Mutating a nanobody against a Synechococcaceae DUF2442 protein

This site posed a problem of mixed chemistry. Its short helices and loops placed hydrophobic side chains next to acidic residues and backbone polar groups, so a binder had to cover greasy surface without leaving charges or hydrogen-bonding groups stranded. The target was a DUF2442 domain-containing protein from Synechococcaceae, and the binder was a 113-residue nanobody.

Target sequence: MPLQLTALHLLEGTQIQVMFNDGRCAAVDLAPLLNGPVFRELQHPDAFRGCRLDPDLGTVVWPNGADLAPEAIYFQAFRDDPSLTQLFERWGYLPAGSTSATQR

Starting nanobody: QVQLQESGGGLVQPGGSLRLSCAASGTLSDIDLMGWYRQAPGKERELVASIDIDGGANYAESVEGRFTISRDNVKNTLYLQMNSLKPEDTAMYYCRDLIRGSWGQGTQVTVSS

In silico complex, binder last:
Amino acid sequence: MPLQLTALHLLEGTQIQVMFNDGRCAAVDLAPLLNGPVFRELQHPDAFRGCRLDPDLGTVVWPNGADLAPEAIYFQAFRDDPSLTQLFERWGYLPAGSTSATQR
Amino acid sequence: QVQLQESGGGLVQPGGSLRLSCAASGTLSDIDLMGWYRQAPGKERELVASIDIDGGANYAESVEGRFTISRDNVKNTLYLQMNSLKPEDTAMYYCRDLIRGSWGQGTQVTVSS
């Protein structure tokens, strides 16, 4: 089953509360995903808060047509979960043979 | 929204060099966190190198010191310079946009004696 977001609520700043179709939920800060030129204008609060959950794409979209991979959001939400390290390696968000380098 | 096309693969002798390119196109073609992956026959696709928007790079241990990832943000193009190539580097090489999840169609690299 492809990963999808099933719920989205705006929090403060660039944080969102999300639920995934695997039943997990988290508060996640999207700022690390918004650094590139595609997303630069979305750092402005009014632009960021224009996002919505697109039920066909199963992810967050903005009016300018930008979207995020559900896997990128999942990685941001759960990057410190050691049970998911091999998944994130396979997806390409962690190098092969990774372990949590520093607990925070 | 983004389309990725790899090029620059080919047949090379051990010790040789190749430079792969990945051109991004489409409506929102600017690139952010990008990676090169490879898949040898019968193996899972593995990360080779990644690079962030600021040029911070990370490499698989198997290619450390031999491969260099780079980017041209004006051309929206990702590069992989591959030096000191070995037969075990033989694989289909793919680029990926890790933020949006897009994959290229791949370019074949074959290192044969």

All the structures and binding effects described here were computed, and none were measured. Numbering runs sequentially along each chain, without an antibody scheme. Each mutant was compared with the template, meaning the best design up to that point. The first template was the starting nanobody, which could not be placed on the target with confidence.

1. Asn58Trp, in CDR2, was predicted to diminish binding. It swapped a small amide for a large aromatic ring, but neither version had a reliable binding mode, so no contact could explain the drop. The template stayed as it was.

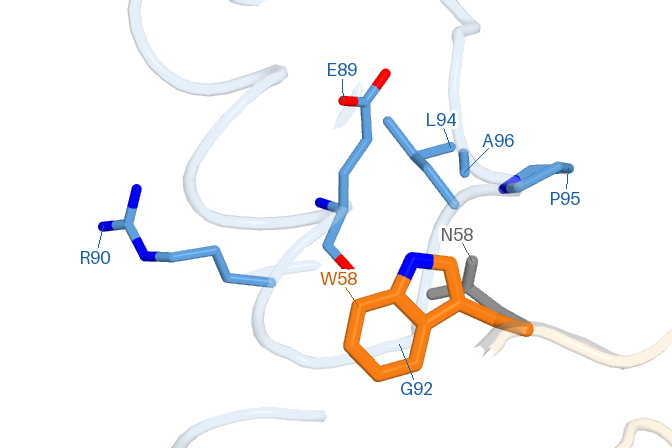
Asn58Trp near target Gly92, Leu94 and Pro95, with the old binder laid onto the new pose, the old side chain in gray, the new one in orange and target residues in blue. Here and below, any dashes link polar atoms that lie close in one sampled model; the description keeps to bonds found in a majority of the models.

2. Arg96Trp, in CDR3, was expected to give a weaker binder and was dropped. The mutation traded a positive charge for aromatic bulk. With the docking still uncertain, the structures could not show which change mattered.

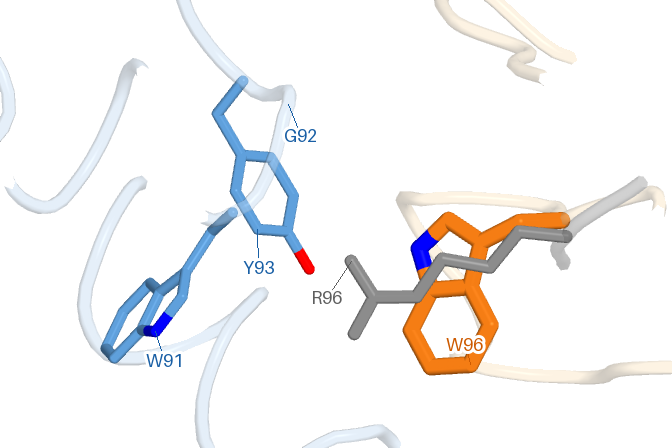
Arg96Trp beside target Trp91, Gly92 and Tyr93.

3. Ile99Phe, also in CDR3, made a poorer predicted binder and was set aside. A flat ring in place of a branched aliphatic side chain left the complex unresolved, with no trustworthy contacts to compare.

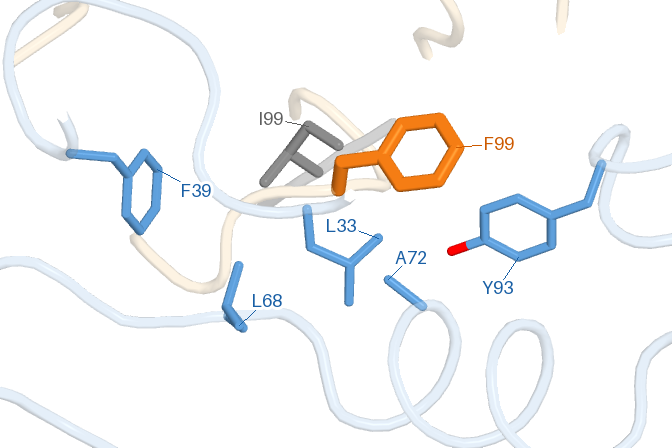
Ile99Phe among target Leu33, Phe39, Leu68, Ala72 and Tyr93.

4. Asn58Met was expected to reduce affinity and was not kept. Methionine is slimmer and more flexible than tryptophan, yet it too failed to produce a well-defined complex.

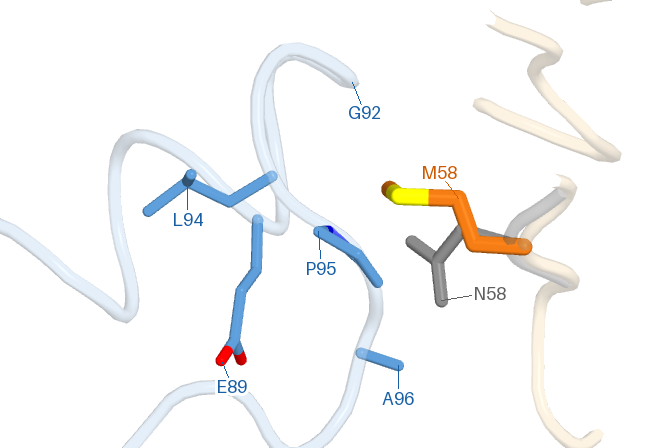
Asn58Met near target Gly92, Leu94 and Pro95, with the old binder laid onto the new pose.

5. Gly101Arg, in CDR3, was predicted to boost binding and became the template. The nanobody now had a credible binding mode. Arg101 lay against target Leu57, Thr59 and Pro70, and its backbone formed a hydrogen bond with target Asp67. No salt bridge from Arg101 appeared, so the gain plausibly came from the long side chain covering surface that glycine could not reach, and perhaps from a less flexible loop.

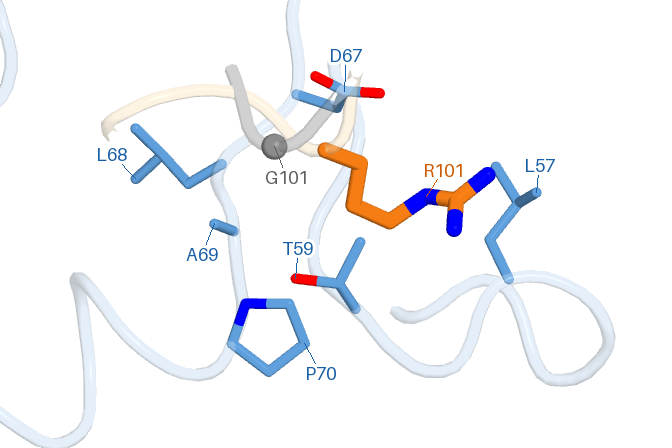
Gly101Arg with target Leu57, Thr59, Asp67 and Pro70, the old binder laid onto the new pose.

6. Arg100Tyr was predicted to diminish binding sharply and was discarded. In the template, this CDR3 arginine rested on target Val38 and Phe39 and formed a salt bridge with target Asp67. The mutant lost its defined pose. Arginine probably suited the spot because it offered both a nonpolar stem and a charged tip, whereas tyrosine was uncharged and more rigid.

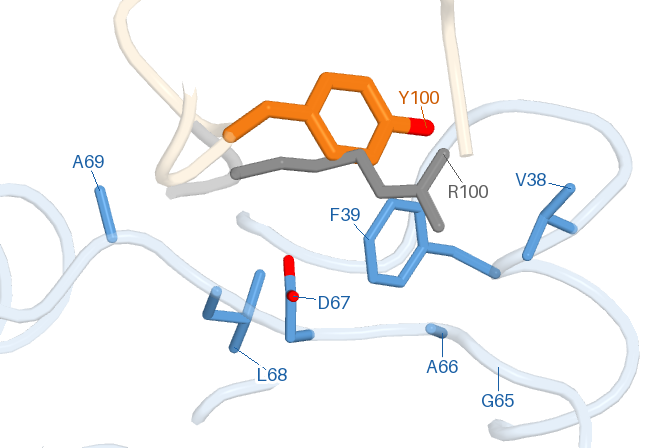
Arg100Tyr next to target Val38, Phe39 and Asp67.

7. Leu98Ile yielded a much poorer predicted binder, so leucine stayed. This CDR3 residue had contacted target Gly92 and Tyr93, with a hydrogen bond from its backbone to Tyr93. The isoleucine mutant could not be docked reliably. Since the two side chains are isomers, shape was the likely cause: branching nearer the main chain may have disturbed both the packing and the hydrogen bond.

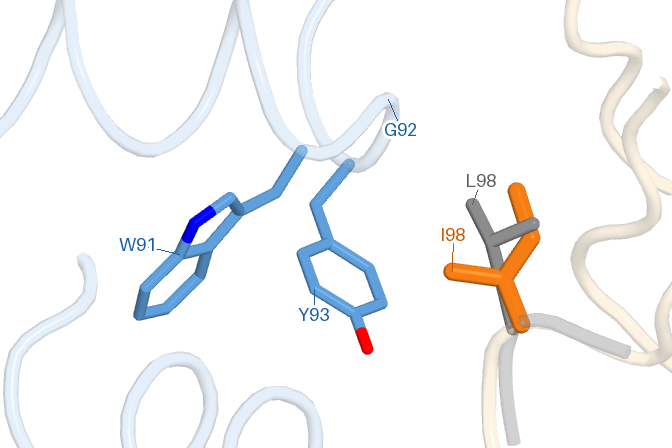
Leu98Ile beside target Trp91, Gly92 and Tyr93.

8. Asn58Leu was expected to be a far weaker binder and was rejected. Asn58 sat against target Pro95, which might seem a good neighbour for leucine, but the binding mode became uncertain. Leucine roughly matches asparagine in shape, suggesting that the amide's polarity mattered.

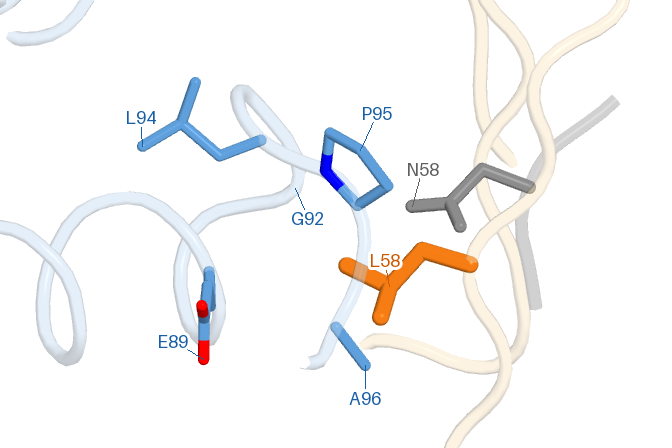
Asn58Leu near target Leu94, Pro95 and Ala96.

9. Ile99Val was expected to reduce affinity and was not carried forward. Ile99 touched target Phe39 and made a main-chain hydrogen bond with the backbone of target Ala69. With valine, no dependable pose remained. Being one carbon shorter, it may have filled the space beside Phe39 less well.

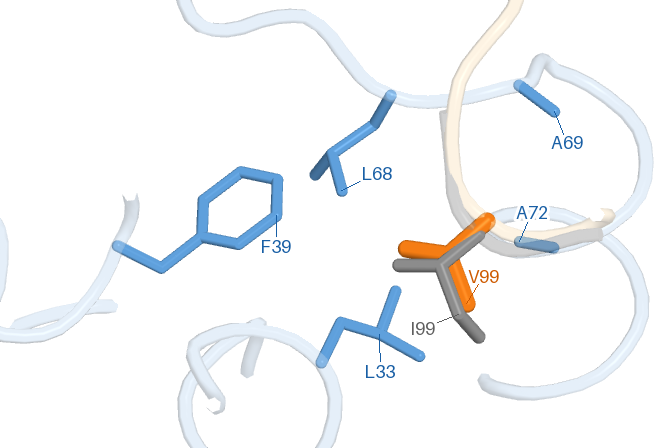
Ile99Val among target Leu33, Phe39, Leu68 and Ala69.

10. Ile99Tyr left predicted binding about the same, and the template kept isoleucine. Tyrosine preserved the backbone bond to target Ala69 but packed against target Ala72 and Tyr93 instead of Phe39. Binder Asn58 and Arg100 gained hydrogen bonds to the backbone of target Leu94 and Asp67, respectively, while binder Arg96 lost its salt bridge with target Glu71. These gains and losses apparently balanced.

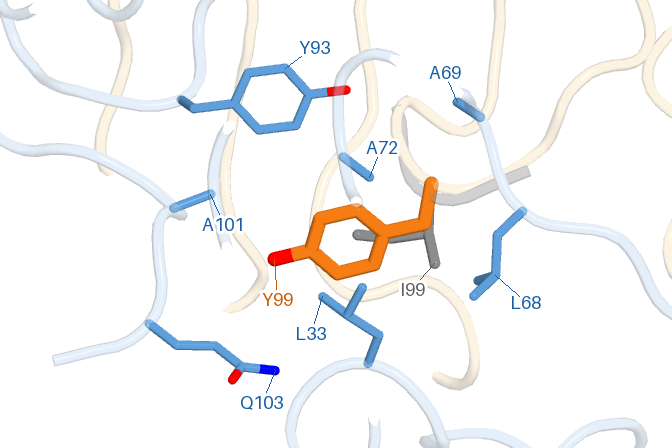
Ile99Tyr with target Leu68, Ala69, Ala72 and Tyr93.

11. Asn58Phe was predicted to diminish binding greatly and was dropped. The template's contact with target Pro95 gave way to an unresolved complex. Tryptophan, methionine, leucine and phenylalanine had now all fared worse than asparagine, consistent with a position that preferred a small polar group.

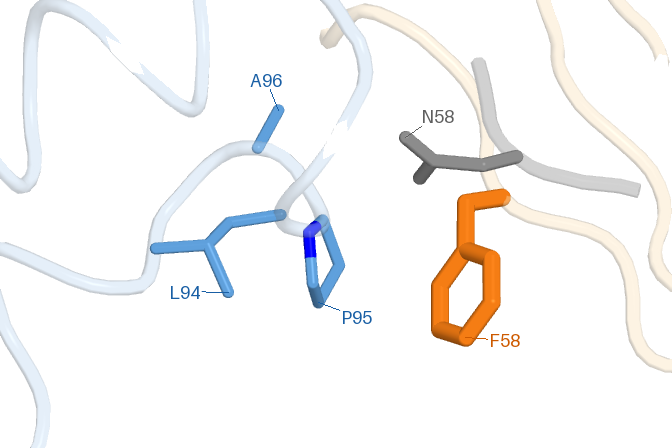
Asn58Phe beside target Leu94, Pro95 and Ala96.

12. Ile99Glu was a far poorer predicted binder and was discarded. Where isoleucine had engaged target Phe39 and Ala69, glutamate gave no reliable pose. A carboxylate is costly to strip of water, and it was probably a bad match for these nonpolar surroundings on an already acidic target.

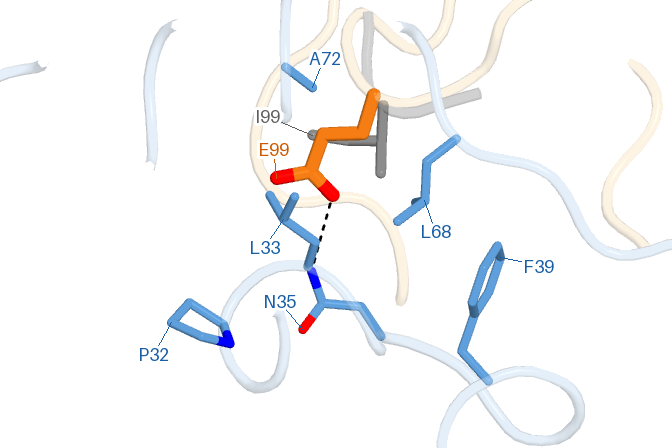
Ile99Glu near target Leu33, Phe39, Leu68 and Ala72.

13. Leu33Phe, in CDR1, was expected to enhance affinity substantially and became the template. Leucine had only grazed target Gly92 and Tyr93, whereas phenylalanine packed properly against Tyr93. The larger ring seemed to close a gap and supply an aromatic partner. Elsewhere, binder Leu28 gained contact with target Val38 and binder Arg101 lost contact with target Thr59, so a small shift of the whole nanobody may also have contributed.

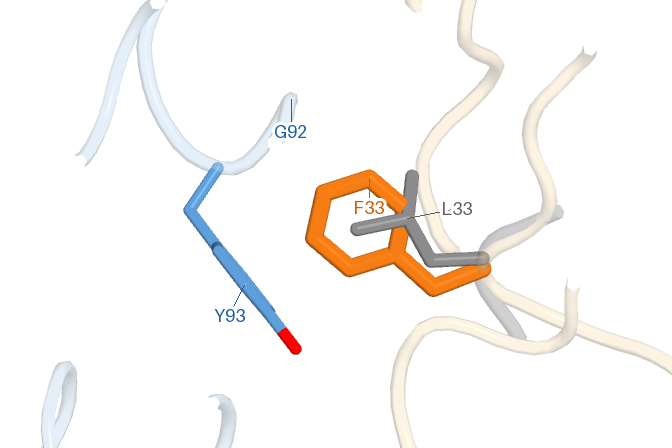
Binder mutation Leu33Phe beside target Gly92 and Tyr93.

14. Gly56Asn, in CDR2, had essentially no effect on predicted binding and was not adopted. Neither residue made a lasting contact with the target. Binder Asn58 lost a hydrogen bond that it made in this template to the backbone of target Ala96, apparently at little cost.

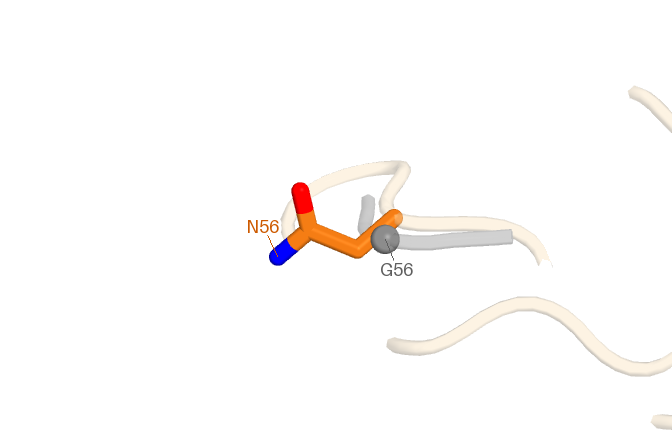
Gly56Asn, with no target residue close enough to be drawn.

15. Leu28Pro, in CDR1, was expected to give a weaker binder, so the template stood. Leucine spanned target Val38, Gly65 and Ala66, but proline reached only Val38. The compact ring likely covered too little of this patch, and it may also have constrained the loop.

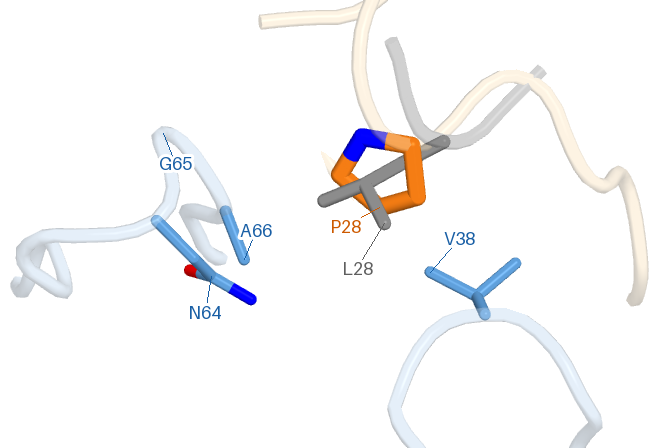
Leu28Pro with target Val38, Asn64, Gly65 and Ala66.

16. Ile99Leu was predicted to diminish binding markedly and was rejected. The local contacts did not explain this, since leucine kept both the packing on target Phe39 and the backbone bond to target Ala69. Elsewhere, hydrogen bonds were lost between the backbone of binder Arg101 and target Asp67, and between binder Asn58 and target Ala96. Altered branching may have nudged CDR3 out of position. Size and hydrophobicity alone could not account for position 99, where tyrosine was tolerated but phenylalanine and leucine were not.

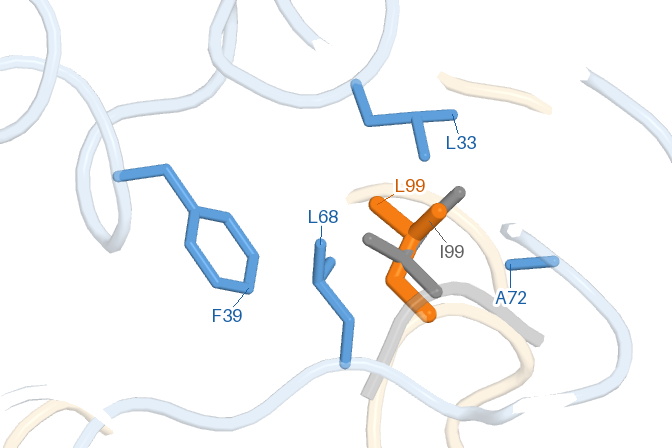
Ile99Leu among target Leu33, Phe39, Leu68 and Ala72.

17. Leu28Gln was expected to reduce affinity considerably and was not kept. Like proline, glutamine held on to target Val38 but lost Gly65 and Ala66. Binder Ile99 also came away from target Phe39, and binder Asn58 lost its bond to target Ala96. A new contact between binder Phe33 and target Gly92 did not compensate. Together, the two mutants suggested that position 28 needed both reach and nonpolar character.

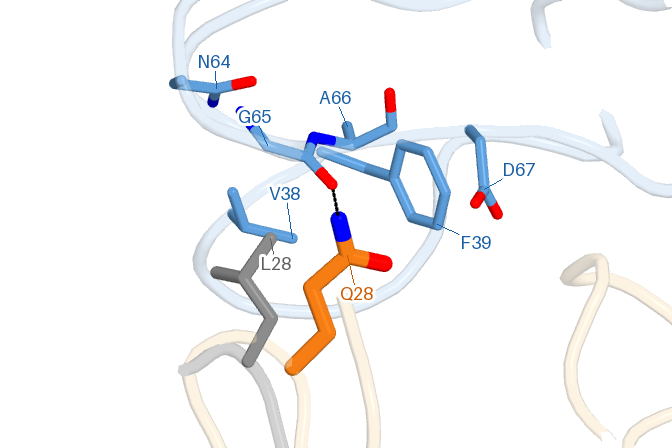
Leu28Gln near target Val38, Phe39, Gly65 and Ala66.

18. Ser50Thr, in CDR2, was a better predicted binder and became the template. Serine had hydrogen-bonded to the backbone of target Gly92, while threonine packed against that residue instead. Glycine lets neighbours approach closely, and the added methyl group probably made a snug fit worth more than the hydrogen bond. The bond from binder Asn58 to target Ala96 disappeared again, further suggesting that it was dispensable.

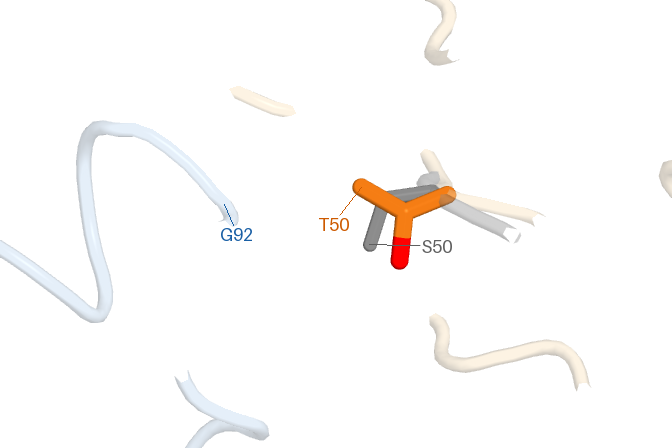
Ser50Thr beside target Gly92.

The best design overall combined Leu33Phe/Ser50Thr/Gly101Arg. It was expected to be a far stronger binder than the starting nanobody, and its interface was modelled with confidence.

Final nanobody: QVQLQESGGGLVQPGGSLRLSCAASGTLSDIDFMGWYRQAPGKERELVATIDIDGGANYAESVEGRFTISRDNVKNTLYLQMNSLKPEDTAMYYCRDLIRRSWGQGTQVTVSS

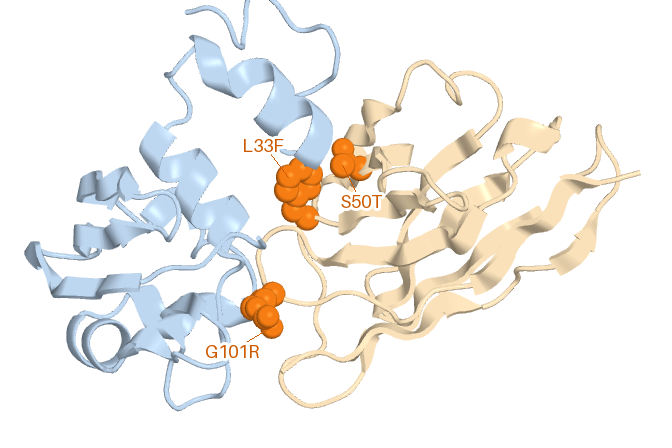
The whole final complex, with the target in pale blue, the binder in pale orange and the side chains that differ from the start as orange spheres.

The predictions favored a CDR3 that combined close packing with backbone hydrogen bonds. Binder Leu98 engaged target Gly92 and Tyr93, and binder Ile99 engaged target Phe39 and Ala69. Binder Arg100 covered target Val38 and Phe39, although its earlier salt bridge was not among the final contacts. Binder Arg101 packed against target Leu57 and Pro70 and hydrogen-bonded to Leu57 and Asp67, while binder Arg96 paired with target Glu71.

Around that loop, the models preferred an aromatic ring at binder position 33 against target Tyr93, threonine at 50 against target Gly92, and leucine at 28 across target Val38 and Asn64 to Ala66. Binder Asn58, beside target Pro95, was best left small and polar. Binder Asp30, Tyr37 and Leu47 touched target Pro37, Trp91 and Gly92, respectively, but were never varied.

The predictions argued against hydrophobic replacements at binder position 58, aromatics in place of the arginines at 96 and 100, a negative charge at 99, and proline or glutamine at 28. They also warned against treating leucine, isoleucine and valine as interchangeable in CDR3, where exact side-chain shape appeared to matter.